# Ranking nanobody variants against a cyanobacterial STAS domain-containing protein

The target was a STAS domain-containing protein from Cyanobacteriota: MTHSSFLQDELKIVEQIDGDQVILKLNGALSVTTVPYFRQAVQPFIDRKLSAIVLDFEGVTKIVSRGVGAAIDMAVQAKKQGGKLRLENVGKYGRSLYIQGVHLVAEVPELEGFEP

Starting nanobody (both chains numbered sequentially): QVQLQESGGGLVQPGGSLRLSCAASGFTVSDSNMSWVRQAPGEGREWVSYIFADVDGKYYADSVKGRFTIARDNVKNTLYLLMDSLKSDDTAVYYCARHEVSDDITDVLNNRLVWGQGTQVTVSS

Predicted complex (target, then binder):
């Protein structure tokens, strides 16, 4: 069910902690209204200095520029803490993420071998 | 309308220095992710350096780390690439690029690089 003008975007995040890494399965939209929730969900794992934070994009239905910027910001922060951000299952978003330079700050295996 | 104009290229001896400029119009340099890309004769395009708008982060290709510096001048709305210790392998056309991003990144028509016309750098004795 969709209301064209009044439906708020939703994001549900399922966490799977595995030793020194975490997998965050993203379901829904990374949009202006959900980015604060996304940041809130990721930040504690950056603060714990996990070796890897894996973002699983399989359930992502929408990404806006603010959402990509948040992912980039989180990747930069993770790297400063000695860890890394990895993006998996980016699928159809791959070329757009590449153009925005996500692969320069995060591990994105699906983008290996892409060119500008 | 978004436009990028590179300048500052030329012929230089190995070990020399150049400063490339990218004058921007139609947008604010400090609000955009921007990069330098180069293409040597017969080669593919290569990311040289990248500067992010929203984070304190810069990227440099391994081949240029320690020799090149990317910088913004927000007063002049200009992106720079400061190149030191130039080598013959740095010979290429250098392009400034703005990373244009739509609200919905699945819309491929609105997620693209906007390129300048390029400036030739030739490092030769």
């Amino acid at each position: 069910m969709t209301h064209s003008s009044f439906l708020q975007d939703e994001l549900k995040i399922v966490e799977q902690i595995d030793g020194d890494q975490v997998i965050l399965k993203l379901n829904g939209a990374l949009s202006v209204t959900t980015v604060p929730y996304f940041r809130q969900a990721v930040q504690p794992f950056i603060d714990r200095k996990l070796s890897a934070i894996v973002l699983d994009f399989e359930g992502v239905t929408k990404i806006v520029s603010r959402g990509v910027g948040a992912a980039i910001d989180m990747a930069v922060q993770a790297k400063k803490q000695g860890g890394k951000l990895r993006l998996e299952n980016v699928g159809k978003y791959g070329r757009s993420l590449y153009i925005q330079g996500v692969h320069l700050v995060a591990e994105v295996p699906e983008l290996e071998g892409f060119e500008p | 309308q978004v436009q990028l104009q590179e300048s500052g290229g030329g012929l230089v001896q190995p070990g020399g220095s150049l400063r490339l400029s990218c004058a921007a119009s139609g947008f604010t340099v400090s609000d955009s992710n921007m990069s330098w890309v180069r293409q040597a004769p017969g080669e593919g395009r290569e990311w040289v350096s990248y500067i992010f708008a929203d984070v304190d982060g810069k990227y440099y290709a391994d081949s240029v780390k320690g020799r090149f510096t990317i910088a913004r001048d927000n007063v002049k709305n200009t992106l720079y690439l400061l190149m030191d210790s130039l080598k013959s392998d740095d010979t290429a056309v250098y392009y400034c690029a703005r990373h244009e991003v739509s609200d919905d990144i699945t819309d491929v028509l609105n997620n693209r690089l906007v390129w300048g016309q390029g400036t030739q750098v030739t490092v030769s004795s």

Nothing here was measured, and all structures and outcomes came from computational prediction.

## 1. Tyr50 to Asp

Changing Tyr50 to Asp was predicted to hurt binding. In the starting design, the first incumbent, this CDR2 tyrosine hydrogen-bonded to the backbone of target Gln100 and lay against Gln100, Gly101 and Leu104. The mutant could not be placed reliably on the target. Aspartate was probably too short to replace the ring, and its charge would be costly to bury beside a leucine.

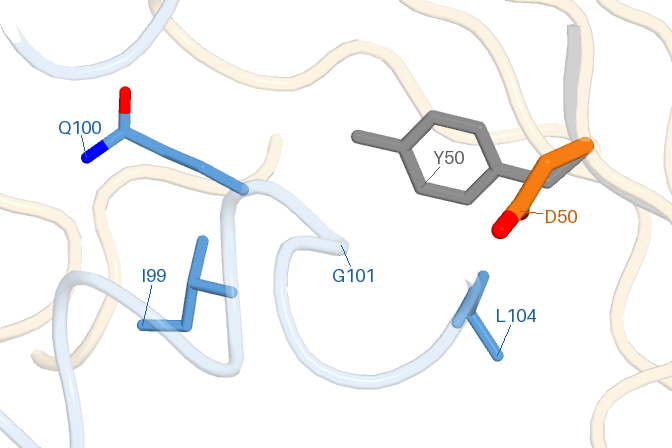
Tyr50 to Asp laid onto the earlier pose, with the old side chain gray, the new one orange, and target Ile99, Gln100, Gly101 and Leu104 blue. Only one of the repeated predictions is pictured each time, with dashes for its possible hydrogen bonds; a bond that most other predictions lack is treated as absent in the text.

## 2. Phe52 to Val, Leu113 to Phe

For Phe52 to Val with Leu113 to Phe, the prediction was weaker binding than the incumbent's. Phe52 in CDR2 had rested on target Ile72 and Val105, and Leu113 in CDR3 on target Ile99. No dependable pose emerged. Both swaps preserved hydrophobic character, so shape may have been the problem, with valine leaving a gap or phenylalanine crowding its site.

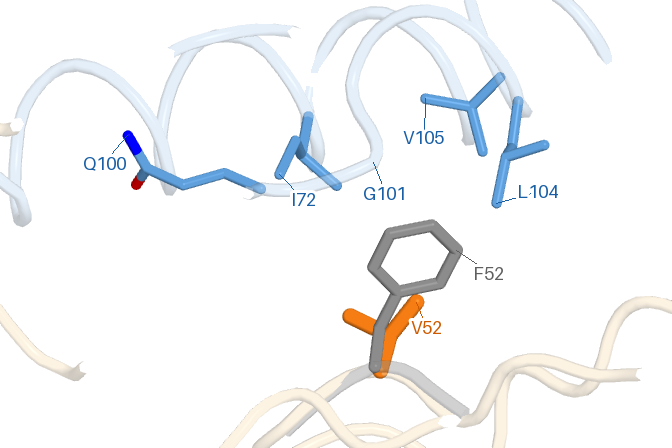
Phe52 to Val laid onto the earlier pose, near target Ile72, Leu104 and Val105.

## 3. Tyr50 to Leu, Phe52 to Met, Arg112 to Phe

Once Tyr50 to Leu, Phe52 to Met and Arg112 to Phe were introduced, the modelled interaction weakened and its geometry became uncertain. Leucine could not supply the tyrosine's hydrogen bond to target Gln100, and methionine offered a flexible chain where a ring had met target Ile72 and Val105. Arg112 in CDR3 had only grazed target Ile99, making the CDR2 swaps the likelier suspects.

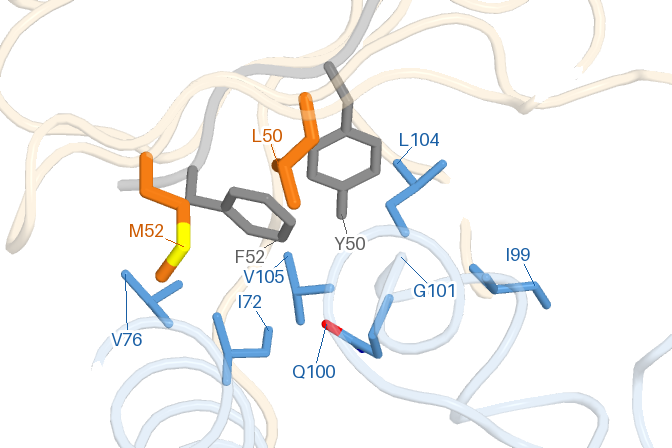
Tyr50 to Leu and Phe52 to Met, with target Ile72, Gln100, Leu104 and Val105.

## 4. Val55 to Gly, Asp56 to Asn

Swapped into the incumbent, Val55 to Gly and Asp56 to Asn impaired predicted binding. In CDR2, Val55 had leaned on target Asp73, while Asp56 hardly reached target Lys80. The mutant had no trustworthy placement to inspect. Glycine removed a packing side chain and may have loosened the loop, although the lost negative charge could also have mattered.

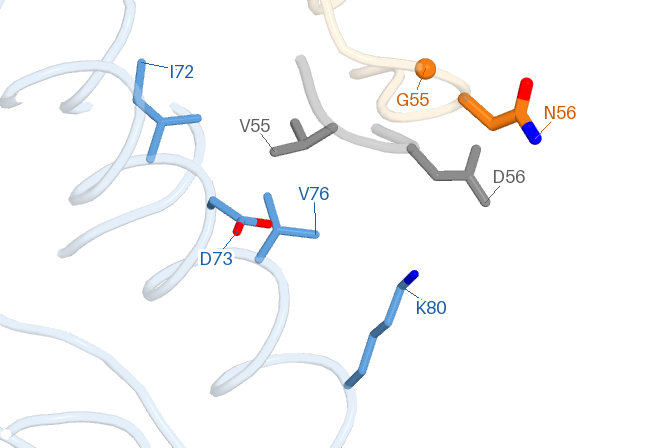
Val55 to Gly and Asp56 to Asn laid onto the earlier pose, near target Asp73, Val76 and Lys80.

## 5. Ser102 to Met, Asn111 to Asp

The mutant carrying Ser102 to Met and Asn111 to Asp was predicted to lower affinity. In CDR3, Ser102 had brushed target Ser65, and Asn111 had sat against target Ser96. Extra bulk or a new charge might have suited these small polar neighbours poorly, but the complex was too uncertain to show a cause.

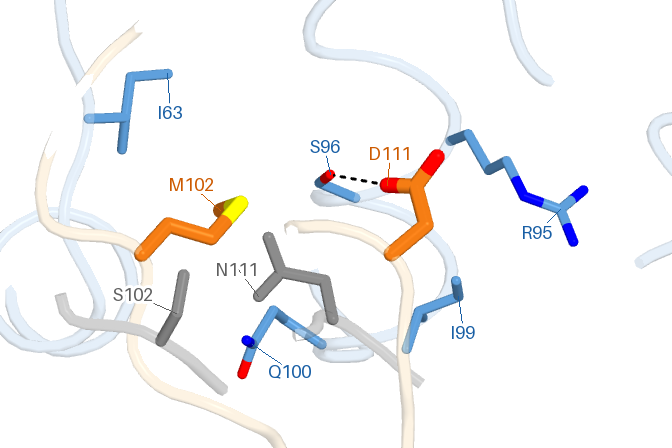
Ser102 to Met and Asn111 to Asp, with target Ile63, Arg95, Ser96 and Ile99.

## 6. Phe52 to Ile, Val55 to Met, Thr106 to Ile

Versus the incumbent, Phe52 to Ile, Val55 to Met and Thr106 to Ile were together expected to bind worse. They removed the ring beside target Ile72 and Val105, lengthened the side chain facing target Asp73, and took a hydroxyl from CDR3 beside target Tyr93. Losing the ring was again a plausible cause, though no clear binding mode was available to check.

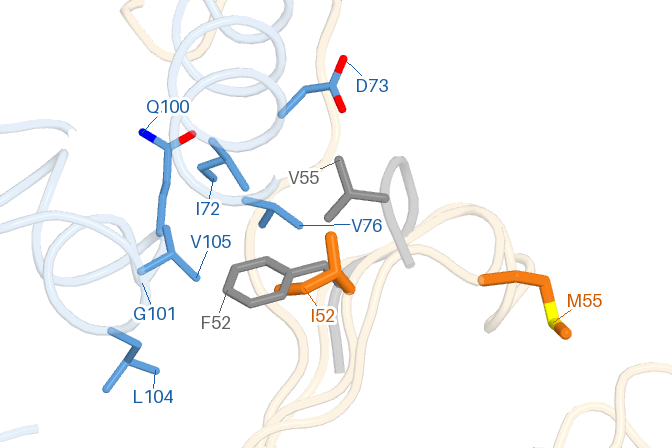
Phe52 to Ile and Val55 to Met laid onto the earlier pose, near target Ile72, Asp73 and Val105.

## 7. Phe52 to Thr, Thr106 to Phe

Changing Phe52 to Thr and Thr106 to Phe hurt computed binding and left the docking unresolved. Small, polar threonine seemed a poor partner for target Ile72 and Val105. A phenylalanine at binder position 106 could in principle have stacked with target Tyr93, but nothing showed that it did.

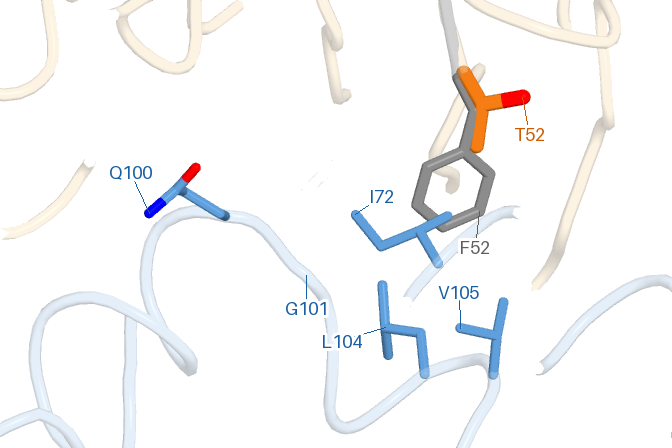
Phe52 to Thr laid onto the earlier pose, near target Ile72, Leu104 and Val105.

## 8. Val101 to Ile, Leu113 to Phe

For Val101 to Ile with Leu113 to Phe, the predicted call was weakened binding. Val101 in CDR3 had fitted against target Ser65 and Gln100, and Leu113 against target Ile99. Both swaps added bulk, so one site may have lacked room, though the mutant gave no reliable pose. The starting design remained the incumbent.

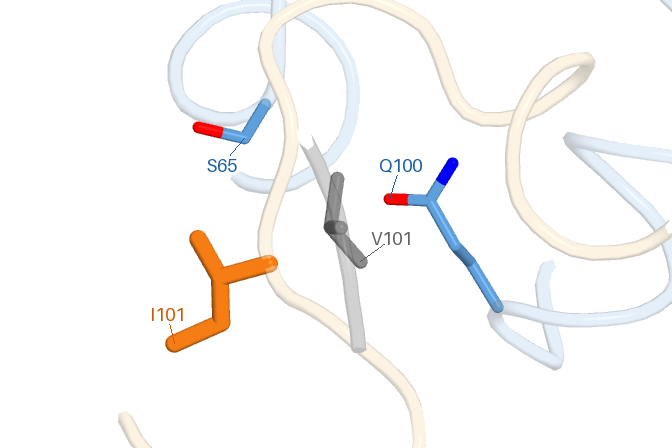
Val101 to Ile laid onto the earlier pose, beside target Ser65 and Gln100.

## 9. Ile105 to Met

Once Ile105 to Met was introduced, the predicted interaction strengthened. This CDR3 position kept its contacts with target Ile63, Tyr93 and Ser96, including a backbone hydrogen bond to Ser96. It gave up target Leu97, reached Ser65 and Val68, and formed a backbone-to-backbone hydrogen bond with Ile63.

Nearby, binder Asp103 met target Val64 and bonded to the Ser65 backbone, while binder Thr106 picked up target Lys92. The flexible, unbranched methionine probably let the loop settle more closely. This mutant became the incumbent.

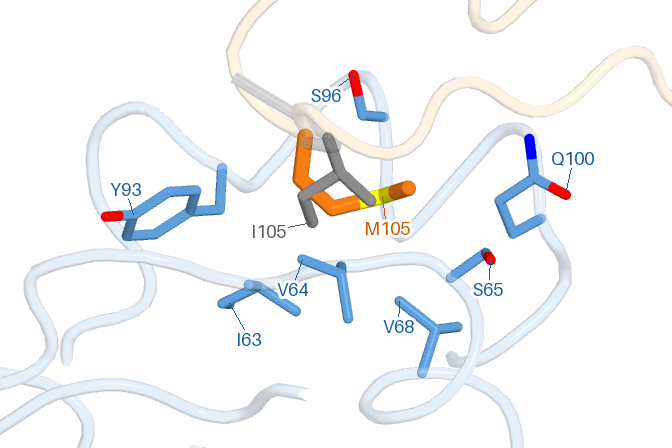
Ile105 to Met among target Ile63, Ser65, Val68, Tyr93 and Ser96.

## 10. Tyr50 to Gln, His99 to Thr

Swapped into the incumbent, Tyr50 to Gln and His99 to Thr greatly boosted predicted binding. Gln50 retained the hydrogen bond to the target's Gln100 backbone and the contact with Leu104, but lost the ring's other packing. In CDR3, Thr99 kept histidine's bond to the target's Ile99 backbone and now also nestled against Ile99 and Gln100.

Binder Met105 gained target Val64 but lost its backbone bond with Ile63, and binder Glu100 and Asn111 lost hydrogen bonds to target Gln100. A closer fit by the compact threonine may have outweighed those losses, but neither swap was tested alone. Both were carried forward.

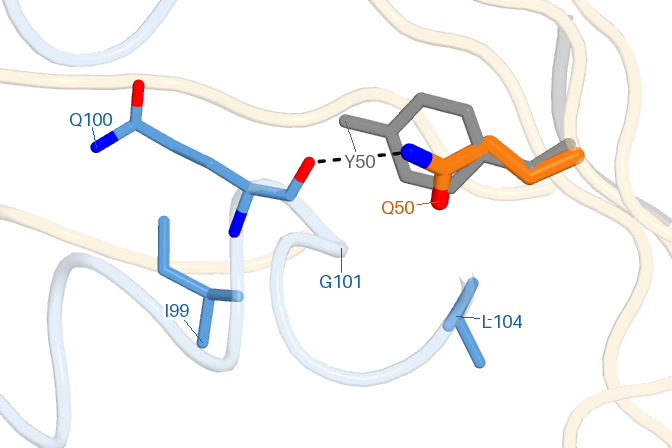
Tyr50 to Gln beside target Ile99, Gln100, Gly101 and Leu104.

## 11. Phe52 to Thr, Thr106 to Arg

The mutant combining Phe52 to Thr and Thr106 to Arg was predicted to lower affinity sharply, with no convincing placement on the target. Threonine again removed the ring covering target Ile72 and Val105. Binder Thr106 had lain against target Lys92 and Tyr93, so arginine may also have introduced repulsion from the lysine.

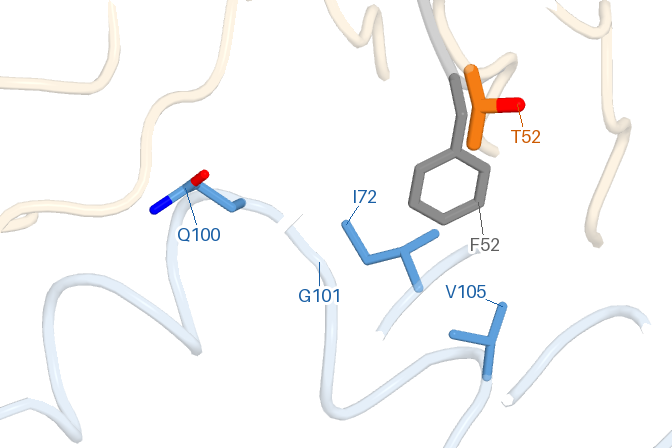
Phe52 to Thr laid onto the earlier pose, near target Ile72, Gly101 and Val105.

## 12. Gly57 to Phe, Asn111 to Val

Versus the incumbent, Gly57 to Phe with Asn111 to Val was computed to bind better. Gly57 in CDR2 had made no consistent contact, whereas phenylalanine reached target Val76, Lys79 and Val105. Val111 gave up asparagine's hydrogen bond and packing with target Ser96 and lay against Ile99 instead. Both swaps plausibly helped by covering hydrophobic surface.

Elsewhere, binder Ser102 gained hydrogen bonds to target Ser65, and binder Asp104 met target Val32. Binder Val101 drew away from target Gln100, as did Met105 from target Ile63 and Val64. This mutant became the incumbent.

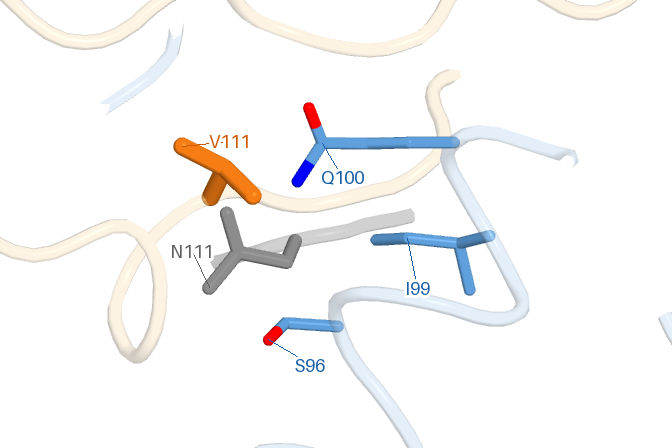
Asn111 to Val beside target Ser96, Ile99 and Gln100.

## 13. Val101 to Leu, Asp107 to Ser

Changing Val101 to Leu and Asp107 to Ser was roughly neutral for predicted binding. Leucine made firmer contact with target Ser65 than valine had. Further along CDR3, Asp107 had lain against target Lys62 and hydrogen-bonded to Tyr93, while serine only skimmed that patch.

Binder Asp104 gained target Arg66, but binder Trp47 and Val108 lost target Ile99 and Tyr93, respectively. The gains and losses may have cancelled, and the incumbent stayed.

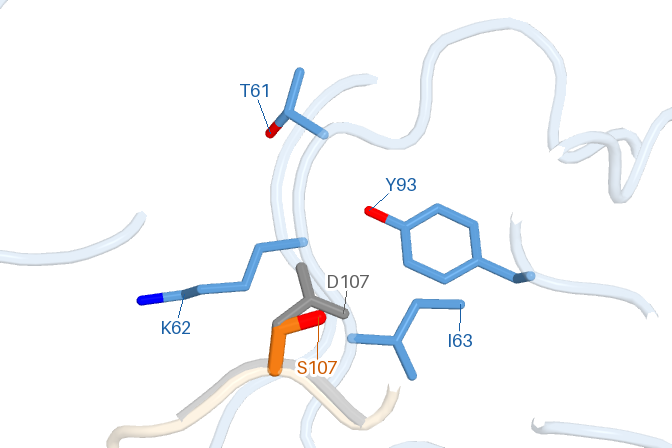
Asp107 to Ser near target Thr61, Lys62, Ile63 and Tyr93.

## 14. Thr99 to Ile, Arg112 to Phe

For Thr99 to Ile with Arg112 to Phe, the prediction came back weaker than the incumbent. The new isoleucine still touched target Ile99 and Gln100 but, lacking a hydroxyl, lost the hydrogen bond to the target's Ile99 backbone. Binder Phe112 remained as peripheral as the arginine had been.

Binder Asn33 also lost its bond to the target's Gln100 backbone. New contacts from binder Asp104 to target Arg66 and binder Asp107 to target Ile63 apparently did not compensate. The missing hydroxyl was the likelier cause, and neither swap was kept.

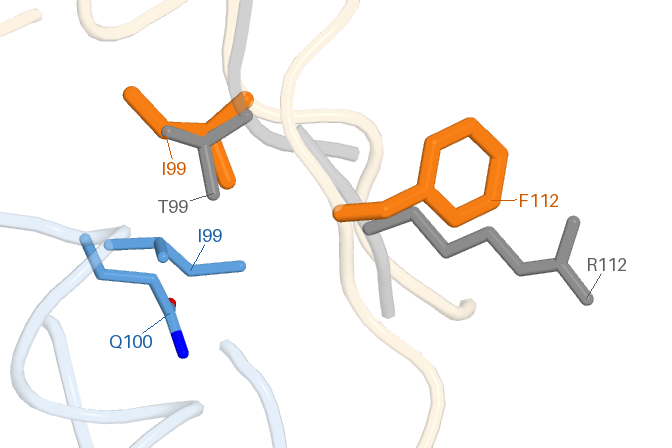
Binder Thr99 to Ile and Arg112 to Phe, beside target Ile99 and Gln100.

## 15. Gln50 to Tyr, Phe52 to Trp, Met105 to Asp

Once Gln50 to Tyr, Phe52 to Trp and Met105 to Asp were introduced, the modelled interaction strengthened. The restored tyrosine hydrogen-bonded to the backbones of target Ile99 and Gln100 and again covered Gln100, Gly101 and Leu104. Trp52 kept a ring against target Ile72, traded Val105 for Gly101, and bonded to the Gln100 backbone, as an indole can and a phenyl ring cannot.

Met105 had by then been only loosely engaged, and Asp105 bonded through its backbone to target Lys62. Binder Val55 gained target Gly69, and binder Val108 gained target Gln100. Binder Asn33, Trp47 and Phe57 lost contacts with target Gln100, Ile99 and Lys79, respectively. No single swap could be credited, and all three were carried forward.

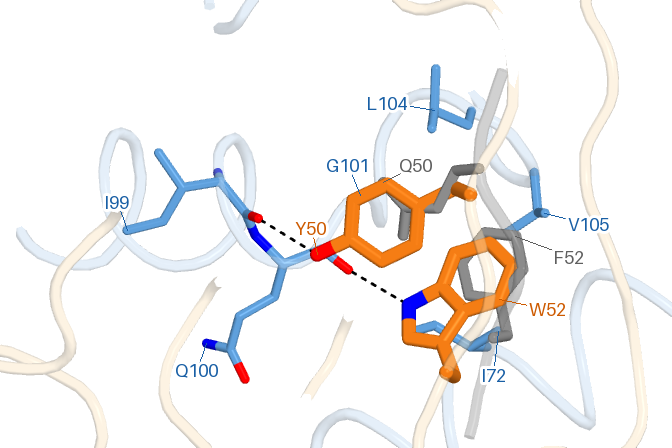
Gln50 to Tyr and Phe52 to Trp, with target Ile72, Ile99, Gln100, Gly101 and Leu104.

## 16. Tyr50 to Ala, Leu109 to Gln

Swapped into the incumbent, Tyr50 to Ala and Leu109 to Gln impaired predicted binding. Alanine lost the bonds to the target's Ile99 and Gln100 backbones and scarcely reached Leu104. In CDR3, Gln109 kept leucine's contacts with target Lys92 and Tyr93, which pointed to the missing tyrosine as the main cost. Binder Trp47 and Trp52 picked up target Ile99 and Leu104, respectively, while binder Val108 lost target Gln100. The incumbent stayed.

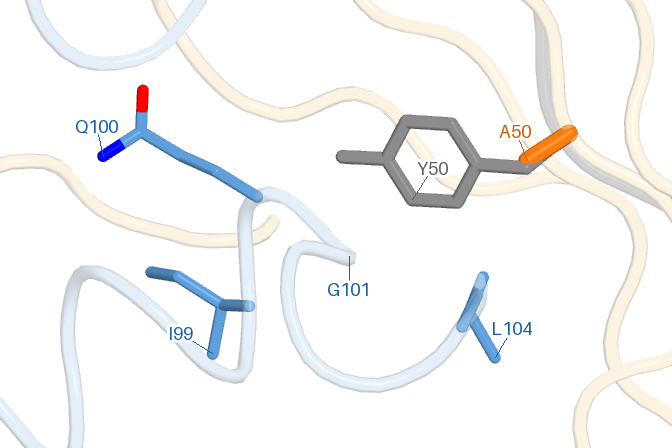
Tyr50 to Ala beside target Ile99, Gln100, Gly101 and Leu104.

## What this target wants from a binder

Mutant 15 was the best design overall, with far better predicted binding than the start: QVQLQESGGGLVQPGGSLRLSCAASGFTVSDSNMSWVRQAPGEGREWVSYIWADVDFKYYADSVKGRFTIARDNVKNTLYLLMDSLKSDDTAVYYCARTEVSDDDTDVLNVRLVWGQGTQVTVSS

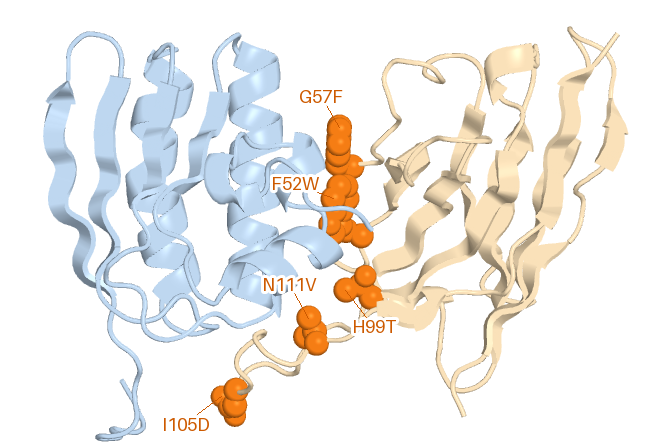
The whole final complex, with the target pale blue, the binder pale orange, and side chains that differ from the start as orange spheres.

Its net swaps were Phe52 to Trp, Gly57 to Phe, His99 to Thr, Ile105 to Asp and Asn111 to Val, and its interface was confidently modelled.

The predictions favored side chains that both packed around target Ile99 and Gln100 and hydrogen-bonded to the backbone there: tyrosine or glutamine at binder position 50, and threonine at 99. They also favored aromatic rings at binder positions 52 and 57, over the hydrophobic patch of target Ile72, Val76 and Val105. Most of these preferences were inferred from combined swaps.

In CDR3, the favored design placed aliphatic Val111 and Leu113 against target Ile99, Val108 between target Ile63 and Tyr93, and polar Ser102, Asp104 and Asp107 against target Ser65, Arg66 and Tyr93, respectively. What suited binder position 105 seemed to depend on the surrounding loop. Framework Val37, Arg45, Trp47 and Trp115 gathered around target Pro116 but were never varied.

The predictions went against mutants that put Asp, Leu or Ala at binder position 50, removed the ring at 52, replaced Thr99 with isoleucine, or enlarged Leu113 to phenylalanine. Those with bulkier residues at 106 also fared poorly, though they all lacked the ring at 52 as well.